Reshaping a nanobody against human neudesin

A tyrosine stands out at this site on the cytochrome b5 heme-binding domain of human neudesin, where its side chain hydrogen-bonds to the backbone of the starting nanobody's CDR2 loop.

Target sequence: VRLFTEEELARYGGEEEDQPIYLAVKGVVFDVTSGKEFYGRGAPYNALTGKDSTRGVAKMSLDPADLTHDTTGLTAKELEALDEVF

Starting binder sequence: EVQLVESGGGLVQPGRSLTLSCAASGFDGNFNVMGWYRQAPGKQRELVAAIFRTITHYADSVKGRFTISRDNAKNSIYLQMNSLRPEDTALYYCAAFRFSISGNQFYWGQGTQVTVSS

Computed backbone of the complex, before any changes:
Amino acid sequence: VRLFTEEELARYGGEEEDQPIYLAVKGVVFDVTSGKEFYGRGAPYNALTGKDSTRGVAKMSLDPADLTHDTTGLTAKELEALDEVF
Amino acid sequence: EVQLVESGGGLVQPGRSLTLSCAASGFDGNFNVMGWYRQAPGKQRELVAAIFRTITHYADSVKGRFTISRDNAKNSIYLQMNSLRPEDTALYYCAAFRFSISGNQFYWGQGTQVTVSS
């Protein structure tokens, strides 16, 4: 298991071609490099990468306010949505 | 063995509509992301539409004309293509991706041809 600070994780948001692409959900880092067609630079869901996007995944949102790990105020249904990743 | 199977392509006149379907088989879960890409002869493959859960995305060239939808129970996606133009002519591919703690899975279909011509 490799641990990432927020600063380290931010380096892996798909902006550099030679770097892997990571995103985190509930503190677990996933390597989504093989999914670069969806997550890479200029791809539709790139905004979720390089950070812990737990809230955005749970709420099904790409709003900038939801691109964070903060789960405050999430409903039980939204929290259940995270189970599909695990 | 996971397979993505596209259907619904064909030859149509400009201004007409087609619905493409893509069904996944051999997979017991849901993909995080599914989408449609297309490649015209001599062109690079380009994203047409994608869906992540309920969040949709469209290439600028198809906004307002194409609609992606998803049936999670059937692990399928659809692309409703209205007001088709000759520049929409291409081989349309379904793609799907899942990341999970058990591993990542990315798949392409073999494609279905859409030809828009007078």

That tyrosine is target Y45. Numbering runs sequentially along each chain, not by an antibody scheme. All structures and binding outcomes here are computed predictions, not laboratory measurements. Each design is made from and compared with the reference, the best design so far.

Should I expect R53V+F106S to boost binding?

Result: No, expect no change. In CDR2, valine keeps contact with target M60 but gives up arginine's packing on A81 and salt bridge to E84. In CDR3, serine trades packing against target E37 and F38 for a hydrogen bond to the S34 backbone. Gains and losses may cancel, and neither change is kept.

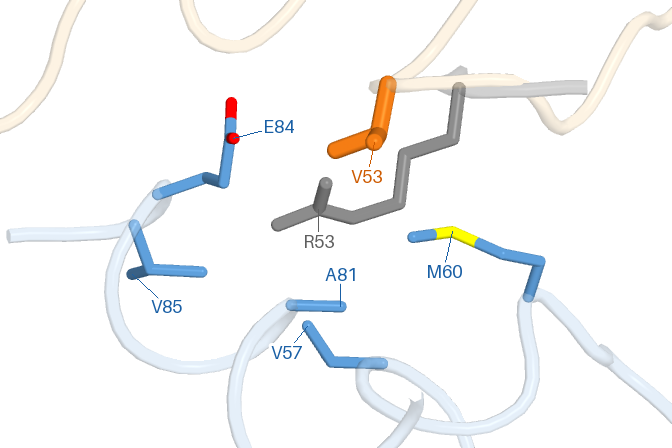
R53V near target M60, A81 and E84, with the old side chain gray, the new one orange and target residues blue. In every panel, a dashed line is a polar contact in that particular model; the text follows the consensus of the predictions, so the two can differ.

Should I worry that F52L+R53L might wreck binding?

Result: No, predicted binding holds steady. Binder L52 preserves the backbone hydrogen bond to target Y45, still touches L48 and adds Y39. Binder L53 replaces the salt bridge with packing against target V57 and E84. These CDR2 positions seem tolerant of leucine, but the reference stays.

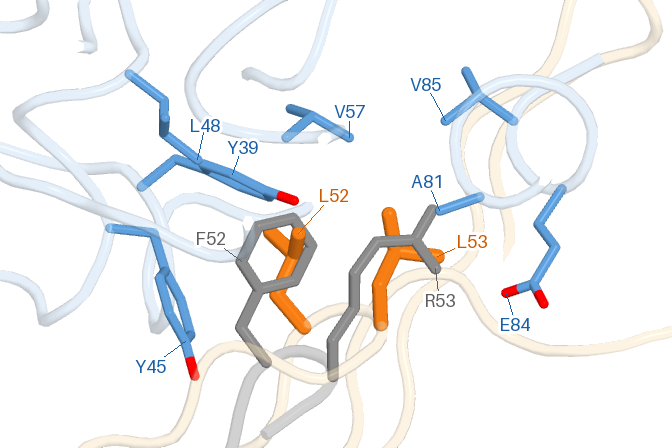
F52L+R53L beside target Y39, Y45, L48, V57 and E84.

Is V33A+T54R worse at binding than the reference?

Result: No, they are predicted to be comparable. The smaller alanine in CDR1 loses target Y39 while retaining F38 and Y45. Arginine in CDR2 lies against target M60, as threonine does, and finds no partner for its charge. Neither change carries forward.

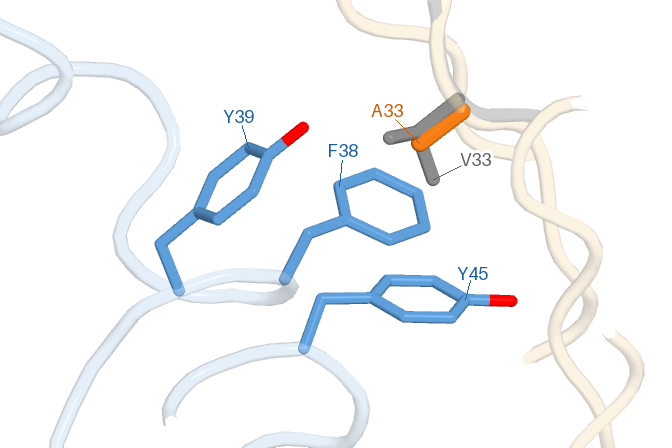
V33A beside target F38, Y39 and Y45.

Which direction does binding move with A95M+F99I?

Result: Nowhere; the prediction stays flat. In CDR3, methionine meets target F38 just as alanine does, while isoleucine keeps target V32, Y39 and V85 but loses the ring's reach to L23 and F30. The binder shifts, bringing its F31 against target M60 and its D28 near the like-charged target E84. New packing may offset the losses, and the reference stands.

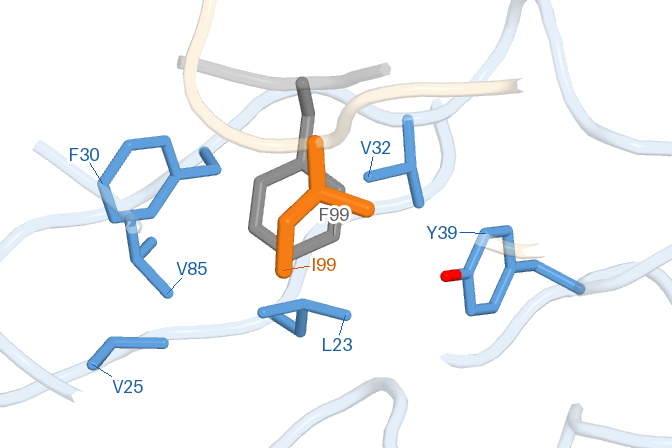
F99I among target L23, F30, V32, Y39 and V85.

Should I expect G35A+F97S to strengthen binding?

Result: No, expect a decline. Alanine in CDR1 rests on target F38, which glycine only grazes. Serine in CDR3 also touches F38, but loses phenylalanine's contacts with target V32, S34, G35 and Y39, and the backbone of binder I51 loses its bond to target Y45. Emptying the ring's space is a plausible cause, though the changes are not separated. Both are dropped.

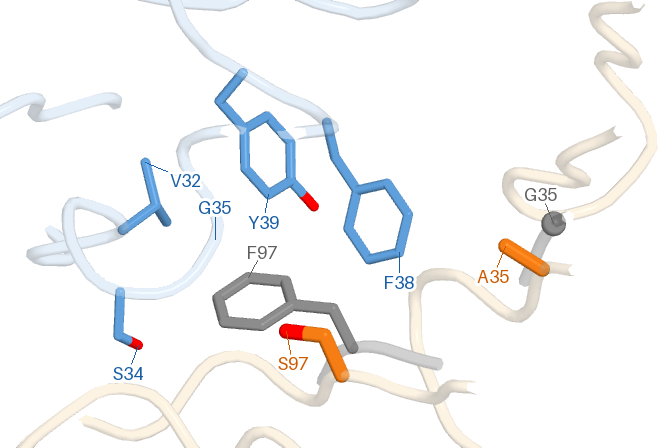
G35A+F97S near target V32, S34, G35, F38 and Y39.

Is there reason to fear that V33A+F52L+R53L spoils binding?

Result: No, it seems to leave predicted binding alone. Binder A33 loses target Y39, binder L52 exchanges target L48 for M60, and binder L53 holds only target M60. The backbone bond from position 52 to target Y45 survives, which may help explain the tolerance. The reference is unchanged.

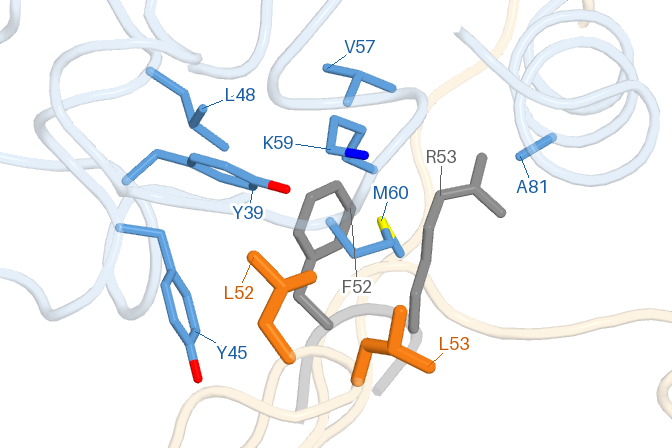
F52L+R53L near target Y45, L48 and M60.

Does H57Q+F97L bind worse than the reference?

Result: Yes, it is predicted to be far worse. In the reference, CDR2's H57 leans on target P44, and binder F97 sits among target V32, S34, G35, F38 and Y39. The new design cannot be placed reliably, so its contacts offer no explanation. Branched leucine may be a poor substitute for a flat ring, but H57Q could also be responsible. Neither is kept.

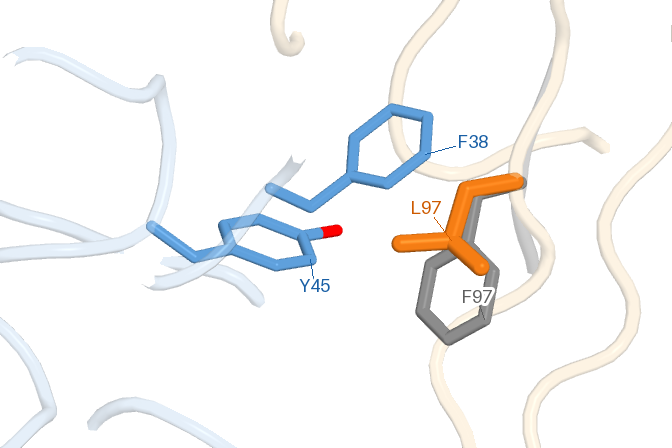
F97L near target F38 and Y45, with the old binder laid onto the new pose.

Which way does binding go with F52L+F97H+N104D?

Result: Upward, by prediction. Binder H97 keeps a ring against target V32, G35, F38 and Y39 while adding hydrogen bonds to S34 and the G35 backbone. Also in CDR3, D104 swaps asparagine's bond to the target D31 backbone for bonds to the T33 and S34 backbones and the S34 side chain, despite the nearby negative charge of D31. Binder L52 keeps target Y45 and trades L48 for Y39. The richer hydrogen bonding probably helps, though no change can be credited alone. This design becomes the reference.

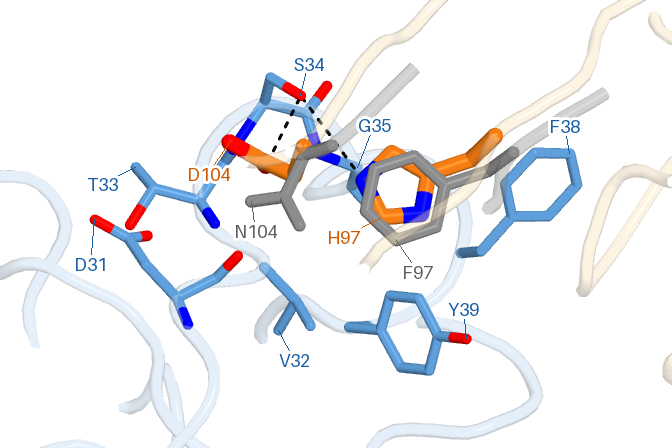
F97H+N104D beside target D31, T33, S34, G35 and F38.

Can I expect a boost from I55L?

Result: Yes, a boost is predicted. This CDR2 residue keeps its backbone bond to target Y45 and its packing with Y45, M60 and L62. It loses target S61, and binder L52 loses target Y39, so the contacts do not explain the gain. Leucine branches farther from the backbone and may simply fit more comfortably. The change is kept.

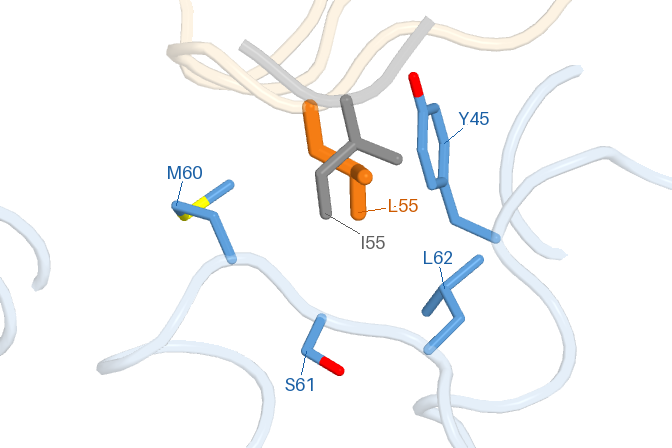
I55L among target Y45, M60, S61 and L62.

Should I be concerned that L52W+F106Q might damage binding?

Result: No, modelled binding is about the same. Tryptophan adds target L48 and V57 to leucine's contacts with Y45 and M60. Glutamine gives up target E37 and F38, while its backbone bonds to S34. Extra burial in CDR2 may balance the loss in CDR3. Neither change is adopted.

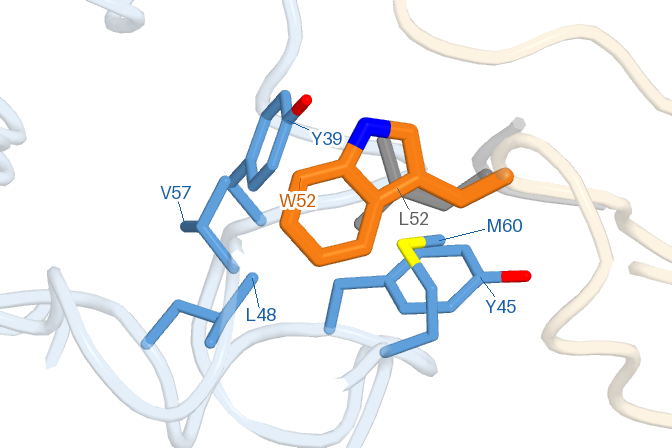
L52W near target Y45, L48, V57 and M60.

Is V33Y+L55V a poorer binder than the reference?

Result: Yes, far poorer in the prediction. In the reference, binder V33 nestles against target F38, Y39 and Y45, and binder L55 reaches target Y45, M60 and L62. No trustworthy arrangement emerges after the changes. Tyrosine may crowd the target's aromatic rings, valine may be too short, or both. The pair is discarded.

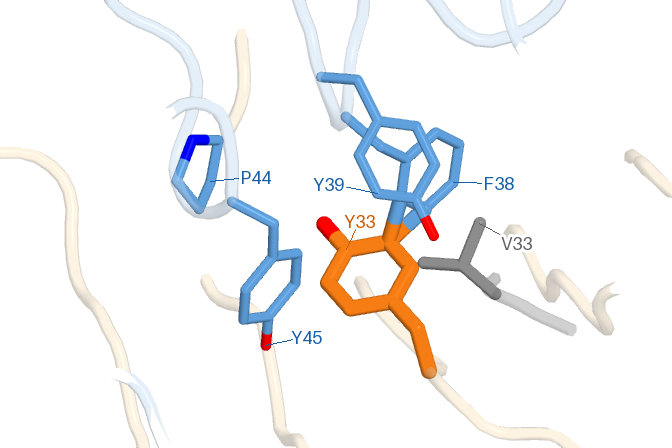
V33Y beside target F38, Y39, P44 and Y45.

In which direction does V33A+R53L move binding?

Result: Upward, as computed. Alanine keeps only target F38, and binder L52 regains target Y39. Leucine at binder position 53 lies against target M60 and E84 without the salt bridge. Both changes bring no gain earlier alongside F52L, so their value may depend on the binder's H97, D104 or L55, although the contacts do not show how. Both carry forward.

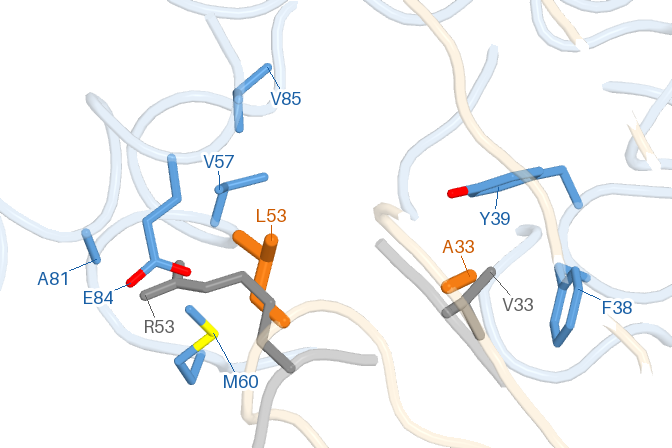
V33A+R53L with target F38, Y39, M60 and E84.

Should I expect F106S to improve binding?

Result: No, expect little difference. Serine replaces the ring's packing on target E37 and F38 with hydrogen bonds to S34 and E37. Elsewhere, binder L52 and F99 lose target Y39, and F99 also loses target L23. Polar contacts appear to compensate for the lost packing, but no more. The reference retains F106.

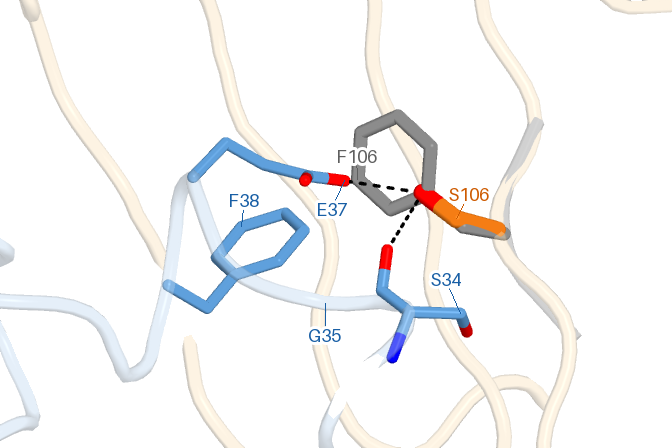
F106S beside target S34, E37 and F38.

Need I worry that N30T+T54R might ruin binding?

Result: No, it is predicted to enhance it. Binder position 30, in CDR1, has no lasting target contact before or after. Where binder T54 only brushes target M60, arginine packs against it and forms a salt bridge with E84. That bridge is absent in V33A+T54R, perhaps because binder R53 already engages E84 there. It is the likelier source of the gain, although N30T cannot be excluded. Both changes are kept.

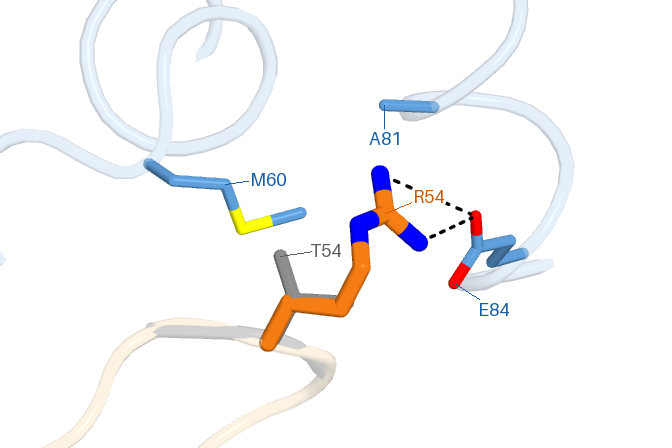
T54R near target M60, A81 and E84.

The best design carries N30T+V33A+F52L+R53L+T54R+I55L+F97H+N104D. Its interface is modelled with confidence, and it is predicted to bind far better than the start.

Final binder sequence: EVQLVESGGGLVQPGRSLTLSCAASGFDGTFNAMGWYRQAPGKQRELVAAILLRLTHYADSVKGRFTISRDNAKNSIYLQMNSLRPEDTALYYCAAHRFSISGDQFYWGQGTQVTVSS

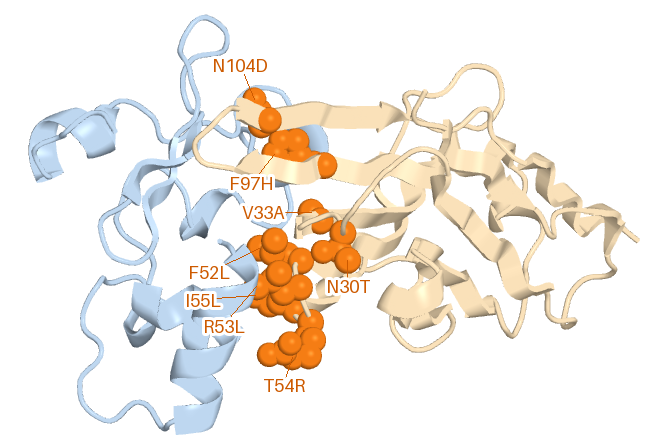
The whole final complex, with the target pale blue, the binder pale orange and side chains that differ from the start as orange spheres.

Against this target, the predictions favor a CDR2 backbone that hydrogen-bonds to target Y45, with hydrophobic side chains covering Y45 and M60. Leucine suits binder positions 52, 53 and 55, though only at 55 is its benefit isolated. With leucine at 53, arginine at 54 can pair with target E84.

In CDR3, they favor a polar ring at 97 together with aspartate at 104, supplying hydrogen bonds around target S34. Binder F99 covers the hydrophobic patch around target V32, with isoleucine tolerated alongside A95M, and position 106 accepts phenylalanine or serine. In CDR1, a small side chain at 33 suits the space beside target F38.

The predictions argue against serine or leucine at binder position 97 and tyrosine at 33. Each appears only with a partner change, so G35A, H57Q and L55V deserve the same caution.